Interviewer: The target is the RGS domain of rat regulator of G-protein signaling 9: RWAFNFSELIRDPKGRQSFQYFLKKEFSGENLGFWEACEDLKYGDQSKVKEKAEEIYKLFLAPGARRWINIDGKTMDITVKGLRHPHRYVLDAAQTHIYMLMKKDSYARYLKSPIYKEMLAK

The starting antibody Fv, numbered sequentially along each chain, is: VH: EVQLVESGGGLVQPGGSLRLSCAASGFTISGYVMNWVRQAPGKGLEWVGQILVNYYGITTHYAESVKGRFTISRDDSKNSLYLQMNSLKTEDTAVYYCARLQQRKGDDGGYWGQGTTVTVSS VL: DIVMTQTPLSLSVTPGQPASISCKSSQSLVSLYGIMLLNWVLQKPGQSPQRLIYEASNRDSGVPDRFSGSGSGTDFTLKISRVEAEDVGVYYCMQDRKLLTFGQGTKLEIK

Backbone model:
Amino acid sequence: RWAFNFSELIRDPKGRQSFQYFLKKEFSGENLGFWEACEDLKYGDQSKVKEKAEEIYKLFLAPGARRWINIDGKTMDITVKGLRHPHRYVLDAAQTHIYMLMKKDSYARYLKSPIYKEMLAK
Amino acid sequence: EVQLVESGGGLVQPGGSLRLSCAASGFTISGYVMNWVRQAPGKGLEWVGQILVNYYGITTHYAESVKGRFTISRDDSKNSLYLQMNSLKTEDTAVYYCARLQQRKGDDGGYWGQGTTVTVSS
Amino acid sequence: DIVMTQTPLSLSVTPGQPASISCKSSQSLVSLYGIMLLNWVLQKPGQSPQRLIYEASNRDSGVPDRFSGSGSGTDFTLKISRVEAEDVGVYYCMQDRKLLTFGQGTKLEIK
């Protein structure tokens, strides 16, 4: 199931936890962390959207961010412009970029990893 | 090599003004949250304020004890940070440090200058 | 403002013995995304401050492994497994979750 659809992997809490563990061993856990933060912005406590957007920006997107993610300049420009008036979907372009990066790069290695094989045995 | 060098300290009477400077080298200050921290003689460290660039533009924050009297600015072309201190009080007597306390992925963080001394007395 | 309370305010330690410093915050230092925004800073005599520990438990480059940080939420501890003469100075906890606040400092001296 997870081998055929990346979306099924990261939307399942157990699959996402397993994939996060794999990404941390490859020193790329910031990508999934950002994706999760964007999901929380969209579907979490809506009274905190402005605060969450600001914390996500500081942690992942600002110049010098501690968990900096690498997105293209056009996507960054759209995101920075949108953050002046933050709303629950403001990070969608950046989130899509990071989703596709993980899907095209990390996912294939995860499916061949001992971590995934161990998960299947359960 | 990251270096921060403060200057502009001196003796001033209560109600007077001083402007402190901090020259940065080894990094570009526009990519970081830059802070002023002070230490009164024989006392602990006290945060004074910060300056950063975010999606709202140049943003500053101040400790309540200095709000309205102190102004932080920077000149990115000179890679320098400034603290304008007006309406000085004897309790403002301290060594003033500029500091980069934010850490980027893969970089060391927590850089402090050597400090510059401000003495406010009649 | 997040208030940071350190105990003890002073320590006198025989070389080679352990030391432990406590820091309590008035609010949780866990960010919305699980980052523990607590730092430990050392100011050696006659020197500028320098960071030892970030994110509660991570040592900065060049910091000896006898220094360790631990804790969660509002309660944090810095431990030195074997105090050496070069460890003298004043230790501060510092939060950077909401602006910045320092603890009062803990002066470490050698007996």
């Amino acid at each position: 199931r997870w081998a055929f659809n990346f979306s099924e992997l990261i939307r399942d809490p157990k699959g996402r936890q397993s994939f996060q563990y794999f990404l941390k061993k490859e020193f790329s856990g910031e990508n999934l962390g950002f994706w999760e933060a964007c999901e929380d912005l969209k579907y979490g406590d809506q009274s905190k959207v402005k605060e969450k957007a600001e914390e996500i920006y500081k942690l992942f997107l600002a110049p010098g961010a501690r968990r900096w993610i690498n997105i293209d300049g056009k996507t960054m420009d759209i995101t920075v412009k949108g953050l002046r008036h933050p709303h629950r979907y403001v990070l969608d372009a950046a989130q899509t970029h990071i989703y596709m990066l993980m899907k095209k790069d990390s996912y294939a290695r995860y499916l061949k990893s001992p971590i995934y094989k161990e998960m299947l045995a359960k | 090599e990251v270096q921060l060098v403060e200057s502009g300290g001196g003796l001033v009477q209560p109600g007077g003004s001083l402007r402190l400077s901090c020259a940065a080298s080894g990094f570009t200050i526009s990519g970081y949250v830059m802070n002023w921290v002070r230490q009164a003689p024989g006392k602990g460290l006290e945060w004074v304020g910060q300056i950063l660039v975010n999606y709202y533009g140049i943003t500053t924050h101040y400790a309540e004890s200095v709000k309205g009297r102190f102004t932080i600015s920077r000149d990115d072309s000179k890679n320098s940070l400034y603290l304008q201190m007006n309406s000085l009080k004897t309790e403002d007597t301290a060594v003033y440090y500029c500091a980069r306390l934010q850490q980027r992925k893969g970089d060391d963080g927590g850089y402090w200058g050597q400090g510059t001394t401000v003495t406010v007395s009649s | 403002d997040i208030v940071m309370t350190q105990t003890p305010l002073s320590l006198s330690v025989t070389p080679g013995q352990p030391a432990s410093i406590s820091c309590k915050s008035s609010q949780s230092l866990v960010s919305l995304y699980g980052i523990m925004l607590l730092n430990w800073v050392l100011q050696k005599p006659g020197q500028s401050p320098q960071r030892l520990i970030y994110e509660a438990s991570n040592r900065d480059s060049g910091v000896p492994d006898r220094f360790s940080g631990s804790g969660s939420g509002t309660d944090f501890t810095l431990k030195i497994s074997r105090v050496e003469a070069e460890d003298v100075g004043v230790y501060y906890c510092m939060q950077d979750r909401k602006l910045l606040t320092f603890g009062q400092g803990t002066k470490l001296e050698i007996k």

Designer: Every structure and binding outcome discussed here comes from computation rather than measurement.

Interviewer: The first candidate is heavy-chain G106Y, at a CDR-H3 glycine with no stable target contact. Does it weaken the predicted interaction?

Designer: Yes, it does, and no reliable pose emerges. The loop may need glycine's flexibility or lack room for a ring.

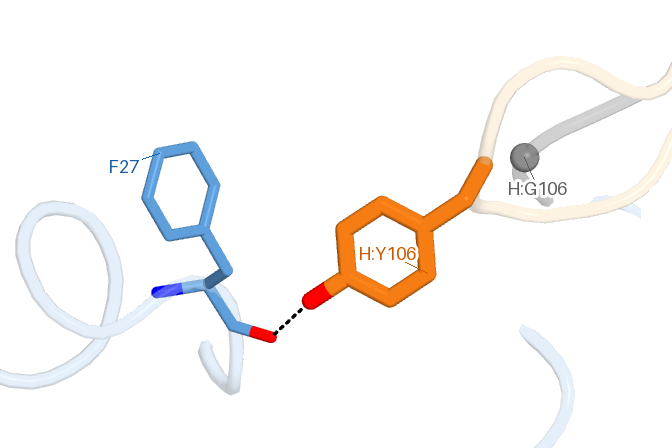
Heavy-chain G106Y near target Phe27, with the old residue gray, the new one orange and the target blue. Throughout, dashed lines are the polar contacts of just the one model drawn; the text counts only contacts that most of the models share.

Interviewer: In heavy-chain V33I + Y55F + R104T, Val33 has no lasting contact, Arg104 rests on target Gly64, and Tyr55 lies against target Tyr57 and Leu83, with a backbone hydrogen bond to Arg84. Is predicted affinity better?

Designer: No, it is predicted to be poorer. The pose is uncertain, and no single mutation can be blamed.

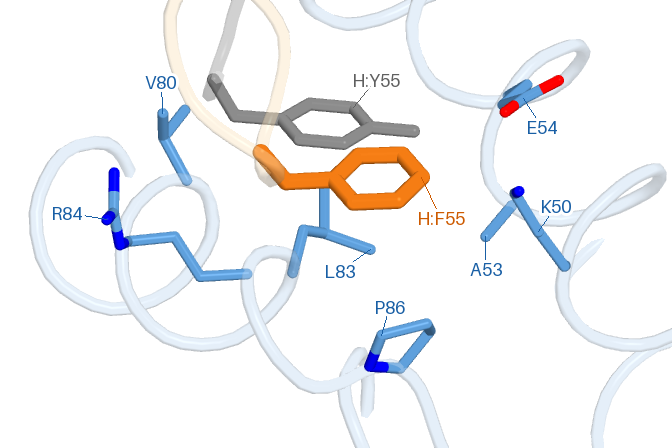
Heavy-chain Y55F with target Glu54, Val80, Leu83 and Arg84.

Interviewer: Take heavy-chain N54D + Y55F + light-chain L100Y. Asn54, beside Tyr55 in CDR-H2, also touches target Tyr57, while Leu100 in CDR-L3 makes no stable contact. Does modelled binding survive intact?

Designer: Yes, and it is predicted to improve, making this the best design so far. Asp54 only grazes target Tyr57, Phe55 adds packing against target Glu54, Val80 and Arg84, and Tyr100 stays unengaged. The broader packing may help, but the mutations' effects cannot be separated.

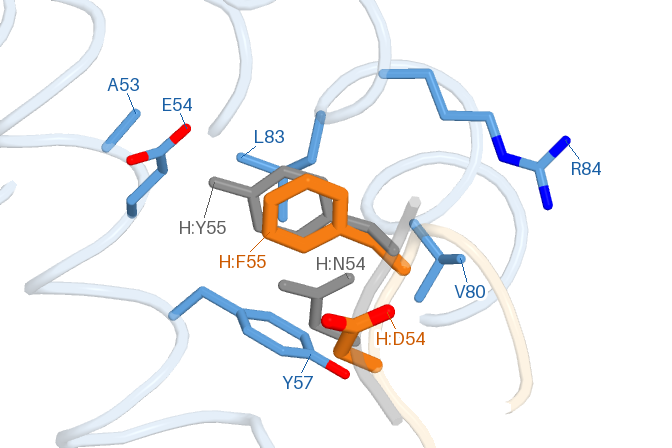
Heavy-chain N54D + Y55F with target Glu54, Tyr57, Val80, Leu83 and Arg84.

Interviewer: Light-chain Leu37 in CDR-L1 leans on target Arg66. How would predicted binding shift with L37G?

Designer: It would probably not shift, so leucine stays. Glycine hardly reaches Arg66 and heavy-chain Phe55 loses some contacts, but heavy-chain Tyr32 and Lys105 meet target Gly64 and Phe27 respectively, perhaps compensating.

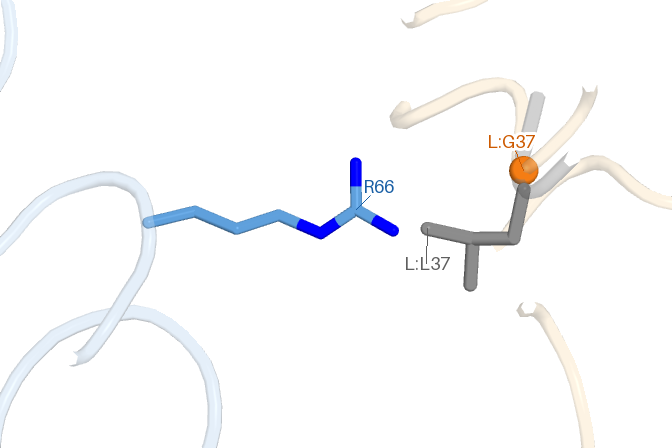
Light-chain L37G beside target Arg66.

Interviewer: Heavy-chain G109H + light-chain R97L replaces an unengaged CDR-H3 glycine and a CDR-L3 arginine salt-bridged to target Glu55. Does modelled binding weaken or strengthen?

Designer: Neither; the prediction is steady, and the pair is not kept. Neither new residue holds a target contact, while heavy-chain Tyr56 gains a hydrogen bond to target Glu54. That salt bridge looks dispensable here.

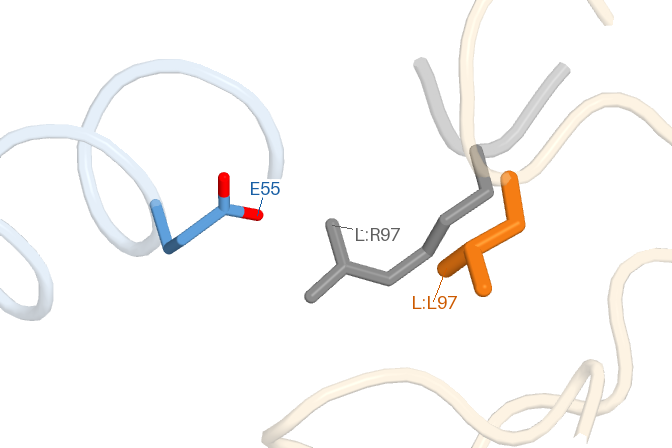
Light-chain R97L beside target Glu55.

Interviewer: In heavy-chain V53N + D54I + R104Y, Val53 brushes target Tyr57 and Pro63, Asp54 brushes that same tyrosine, and Arg104 touches target Gly64. Does the computed interaction weaken?

Designer: Yes, it is predicted to weaken greatly. Without a dependable pose, contacts cannot tell us which mutation is responsible.

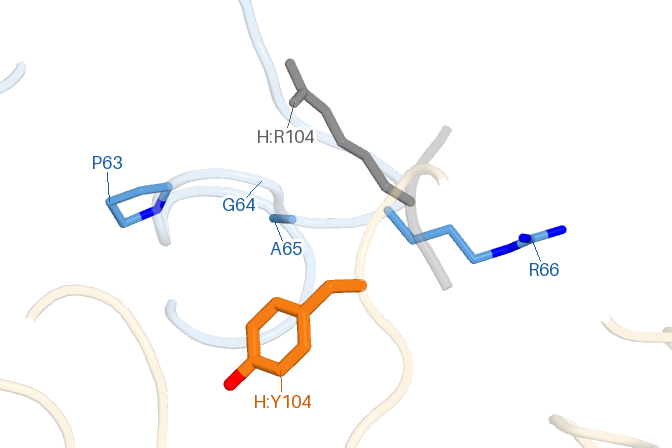
Heavy-chain R104Y with target Pro63, Gly64, Ala65 and Arg66.

Interviewer: Heavy-chain Q103W + light-chain D96W alters two neighbors of target Arg66: Gln103 lies against it, and Asp96 forms a salt bridge with it. Is expected affinity better than in the best design so far?

Designer: No, expected affinity is far poorer, with no trustworthy pose. Two bulky rings may crowd the arginine while depriving it of a negative partner.

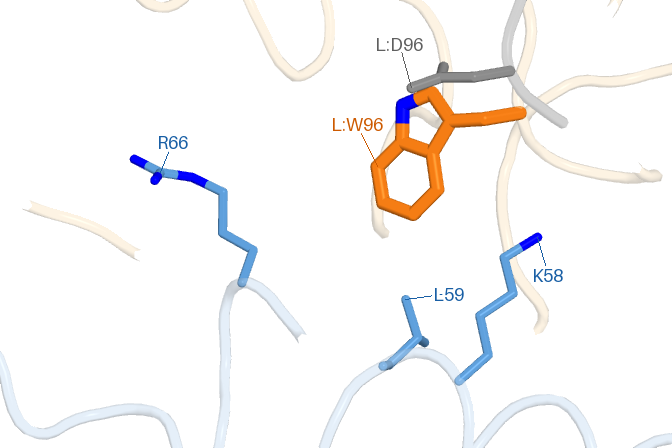
Light-chain D96W with target Lys58, Leu59 and Arg66.

Interviewer: In light-chain CDR-L1, Tyr33 covers target Ala37, Glu55 and Ile56, and Ile35 meets target Leu59. Does predicted binding survive Y33M + I35L?

Designer: Yes, it is modelled as intact but no better, so neither is adopted. Met33 contacts target Glu55, Ile56, Leu59 and Phe60, and Leu35 still meets Leu59. This largely hydrophobic patch seems to accept different nonpolar shapes. Light-chain Arg97 again loses its salt bridge without evident cost.

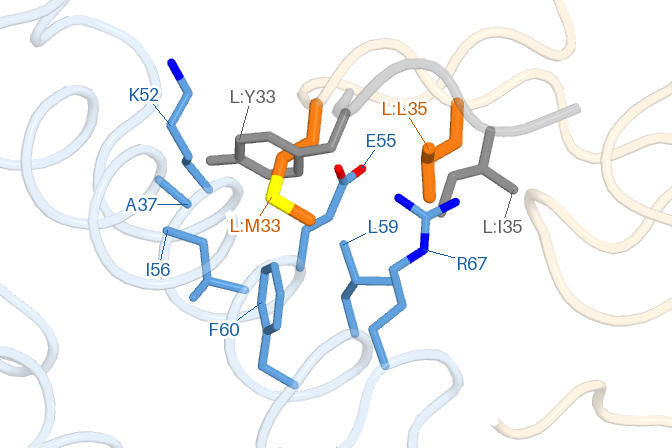
Light-chain Y33M + I35L with target Ala37, Glu55, Ile56, Leu59 and Phe60.

Interviewer: Heavy-chain Val53 only skims target Tyr57 and Pro63. How would modelled binding shift with V53Y?

Designer: It would likely weaken, by the prediction. The ring adds no real contact, while heavy-chain Phe55 slips off target Val80 and light-chain Tyr33 off target Glu55. The extra bulk may disturb how the loops sit.

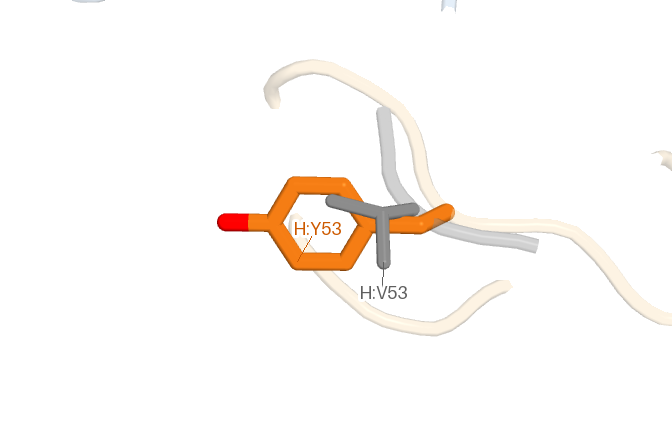
Heavy-chain V53Y, with no target residue near enough to be drawn.

Interviewer: Heavy-chain Lys105 in CDR-H3 lies along target Glu30, forms a salt bridge with it, and pairs backbones with target Arg66. Does K105N weaken or strengthen predicted binding?

Designer: It weakens it. Asn105 keeps the backbone bond, touches target Arg66 and Arg67, and hydrogen-bonds to the backbone of target Trp68. It loses Glu30, however, probably because it is short and neutral.

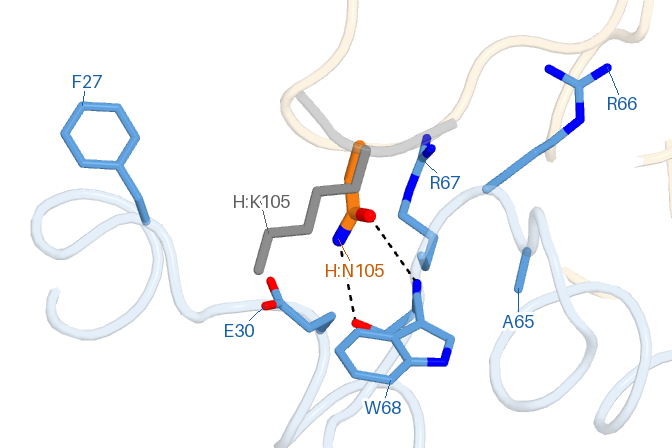
Heavy-chain K105N with target Glu30, Arg66, Arg67 and Trp68.

Interviewer: Heavy-chain R104T + light-chain V30L changes the arginine on target Gly64 and a CDR-L1 valine without stable contact. Does the modelled interaction weaken?

Designer: No, it is predicted to tighten, and this becomes the best design so far. Thr104 still touches Gly64, and Leu30 remains unengaged. Heavy-chain Lys105 gains hydrogen bonds to the backbone at target Ala65 and Trp68, plus packing against Trp68. Threonine may help seat CDR-H3, though it is not isolated here and also appears in an earlier, poorer candidate.

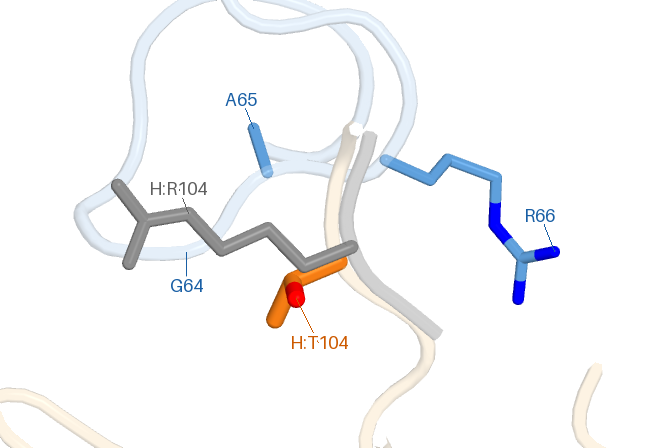
Heavy-chain R104T with target Gly64, Ala65 and Arg66.

Interviewer: Heavy-chain Phe55 now contacts target Glu54, Tyr57, Leu83 and Arg84. Does restoring tyrosine with F55Y give better predicted affinity?

Designer: Yes, slightly better in the prediction, so it is carried forward. Tyr55 settles against target Tyr57, Pro63, Met76 and Val80. Heavy-chain Asp54 now hydrogen-bonds to target Tyr57 and touches Pro63, and heavy-chain Tyr56 also reaches Tyr57. The hydroxyl may favor this different seating, which cautions against crediting phenylalanine for the earlier gain.

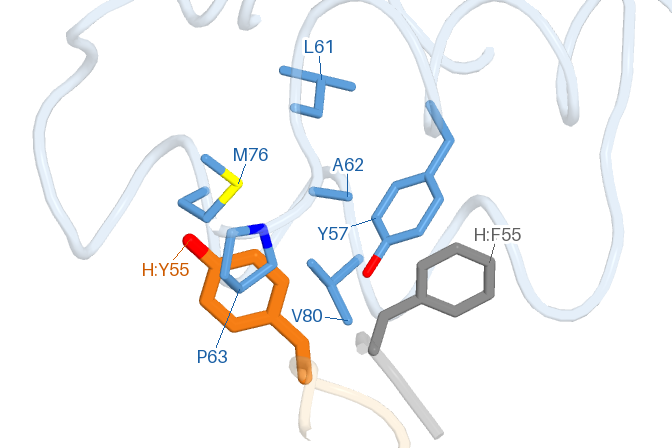
Heavy-chain F55Y, with the old binder overlaid on the new pose, near target Tyr57, Pro63, Met76 and Val80.

Interviewer: Heavy-chain Lys105 now engages target Glu30, Trp68 and the Arg66 backbone. Does computed binding survive K105F intact?

Designer: No, it is predicted to weaken sharply. Phe105 touches Trp68 and pairs backbones with target Ala65 and Arg66, but loses Glu30 and the hydrogen bond to Trp68. A rigid, uncharged ring seems a poor match for this spot beside a carboxylate.

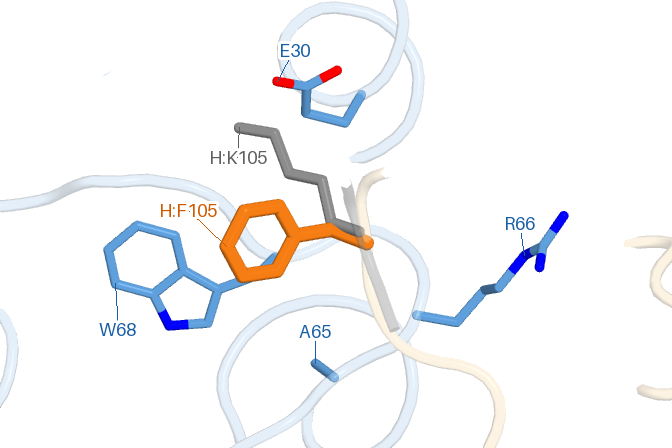
Heavy-chain K105F with target Glu30, Ala65, Arg66 and Trp68.

Interviewer: Heavy-chain K105R + light-chain S31N replaces that lysine and a CDR-L1 serine that grazes target Glu55. How would predicted binding shift?

Designer: It would be expected to weaken. Arg105 keeps the salt bridge to target Glu30, but not the packing against it or the hydrogen bond to Trp68. Asn31 makes only glancing contact, while light-chain Leu32 and Tyr33 lose their hydrogen bonds to target Glu55 and Asp40 respectively. Either mutation could be responsible.

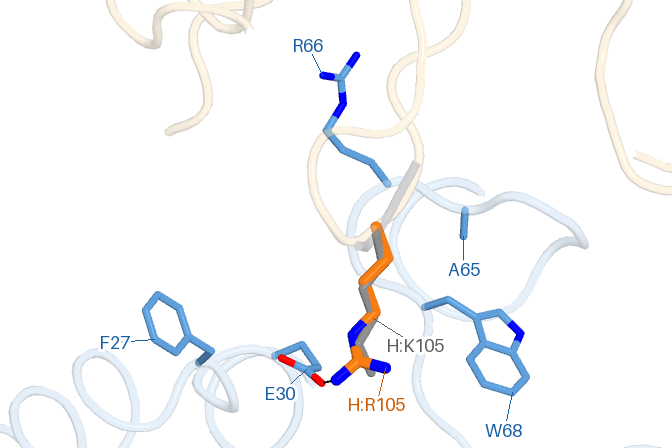
Heavy-chain K105R with target Phe27, Glu30, Arg66 and Trp68.

Interviewer: What about heavy-chain K105M, at the same lysine between target Glu30 and Trp68? Does modelled binding weaken or strengthen?

Designer: It is predicted to weaken, but only slightly. Methionine forms no salt bridge, yet lies against target Glu30, Arg67 and Trp68. Since asparagine and phenylalanine fare worse, I infer that a long, slender side chain supplies much of lysine's value, with the charged tip adding something.

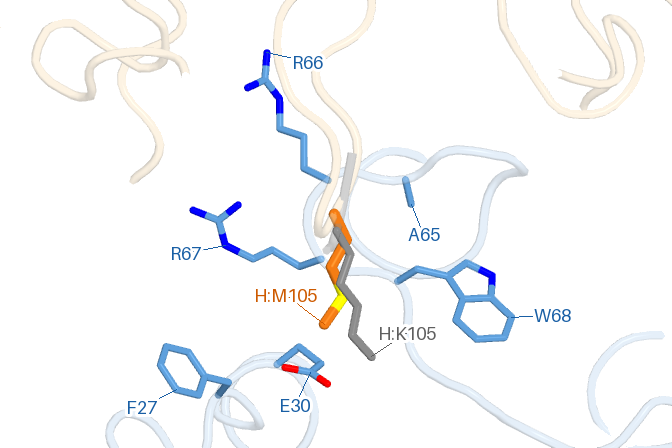
Heavy-chain K105M with target Glu30, Ala65, Arg67 and Trp68.

Interviewer: Light-chain Asp96 in CDR-L3 forms a salt bridge with target Arg66. Does D96W alone weaken the predicted interaction?

Designer: Yes, severely. Trp96 lies against target Lys58 and Leu59, with a backbone hydrogen bond to Lys58, but the salt bridge is gone. Lost charge pairing, added bulk or both are likely causes. This mutation may also account for the earlier double-tryptophan result.

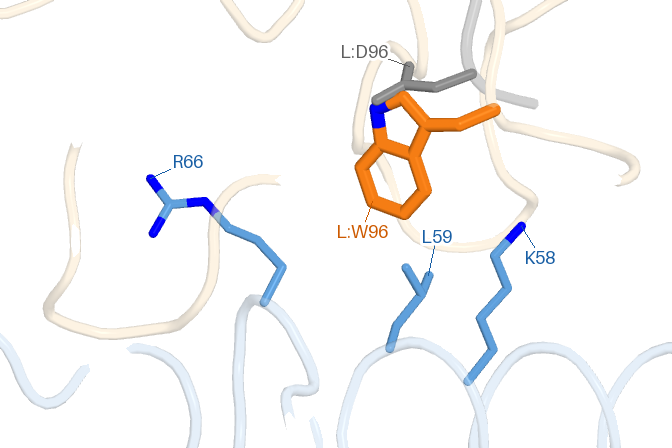
Light-chain D96W beside target Lys58, Leu59 and Arg66.

Interviewer: Heavy-chain Tyr56 contacts target Tyr57, Val80 and Arg84, and hydrogen-bonds to the Val80 backbone. Does Y56V give better expected affinity?

Designer: No, expected affinity is about equal, so tyrosine stays. Val56 only brushes target Arg84, and heavy-chain Asp54 loses its contacts with target Tyr57 and Pro63. Heavy-chain Tyr55 picks up target Leu83 and a backbone hydrogen bond to Tyr57, suggesting that CDR-H2 can resettle to compensate.

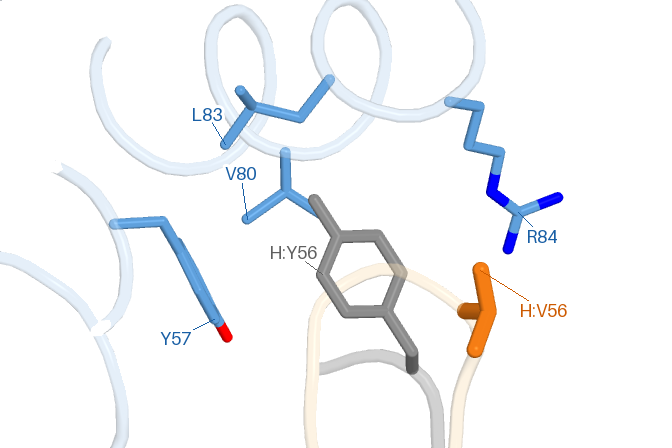
Heavy-chain Y56V with target Tyr57, Val80, Leu83 and Arg84.

Interviewer: Consider heavy-chain Y55V + light-chain Y33F. Tyr55 covers target Tyr57, Pro63, Met76 and Val80, while Tyr33 touches target Ala37, Lys52, Glu55 and Ile56 and hydrogen-bonds to Asp40. Does predicted binding survive intact?

Designer: No, it is modelled as weaker. Val55 trades target Pro63 and Met76 for Leu83 and a backbone bond to Arg84. Phe33, lacking the hydroxyl, loses target Asp40 and Lys52 but gains Leu59. Either change may matter, although the earlier Met33 candidate manages without that hydroxyl.

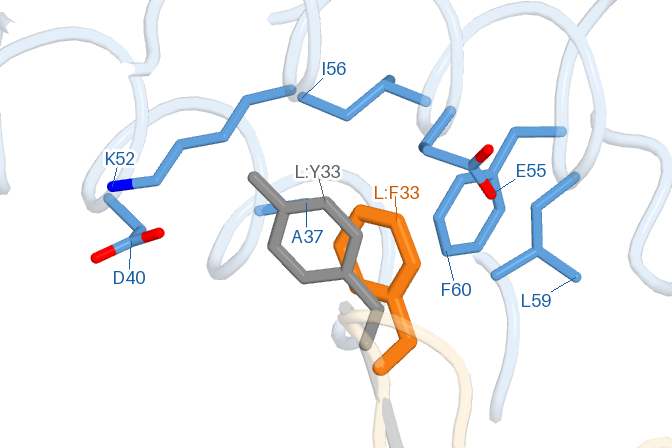
Light-chain Y33F with target Ala37, Asp40, Glu55, Ile56 and Leu59.

Interviewer: Which design is best overall?

Designer: The one carrying heavy-chain N54D + R104T and light-chain V30L + L100Y, with heavy-chain Tyr55 restored. Its predicted binding is far better than the starting design's, and its modelled interface is moderately confident. Its sequence is: VH: EVQLVESGGGLVQPGGSLRLSCAASGFTISGYVMNWVRQAPGKGLEWVGQILVDYYGITTHYAESVKGRFTISRDDSKNSLYLQMNSLKTEDTAVYYCARLQQTKGDDGGYWGQGTTVTVSS VL: DIVMTQTPLSLSVTPGQPASISCKSSQSLLSLYGIMLLNWVLQKPGQSPQRLIYEASNRDSGVPDRFSGSGSGTDFTLKISRVEAEDVGVYYCMQDRKLYTFGQGTKLEIK

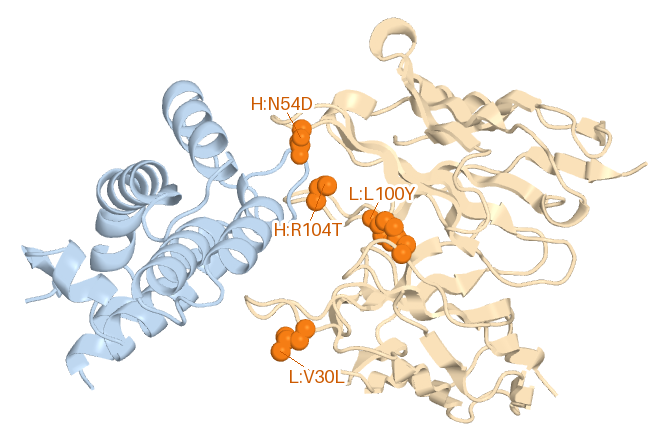
The whole final complex, with the target pale blue, the binder pale orange and side chains that differ from the start as orange spheres.

Interviewer: What does this target want from a binder?

Designer: The predictions most clearly favor a long, slender, positive side chain at heavy-chain 105, where lysine spans target Glu30 and Trp68, and a small acidic one at light-chain 96, which joins light-chain Glu55 in pairing with target Arg66. The aromatic replacements at 105 and 96 are strongly disfavored.

They also favor an aromatic residue at heavy-chain 55, narrowly tyrosine, against target Tyr57 and Val80, and hydrophobic surface at light-chain 33 and 35 over target Ile56 and Leu59. Heavy-chain Asp54 and Thr104 are favored in company with the light-chain mutations, whose roles the contacts leave unexplained.

Heavy-chain 56 and light-chain 37 and 97 look tolerant despite touching the target. By contrast, the predictions favor keeping heavy-chain Val53 and Gly106 small: they make little contact, yet a tyrosine at either weakens modelled binding.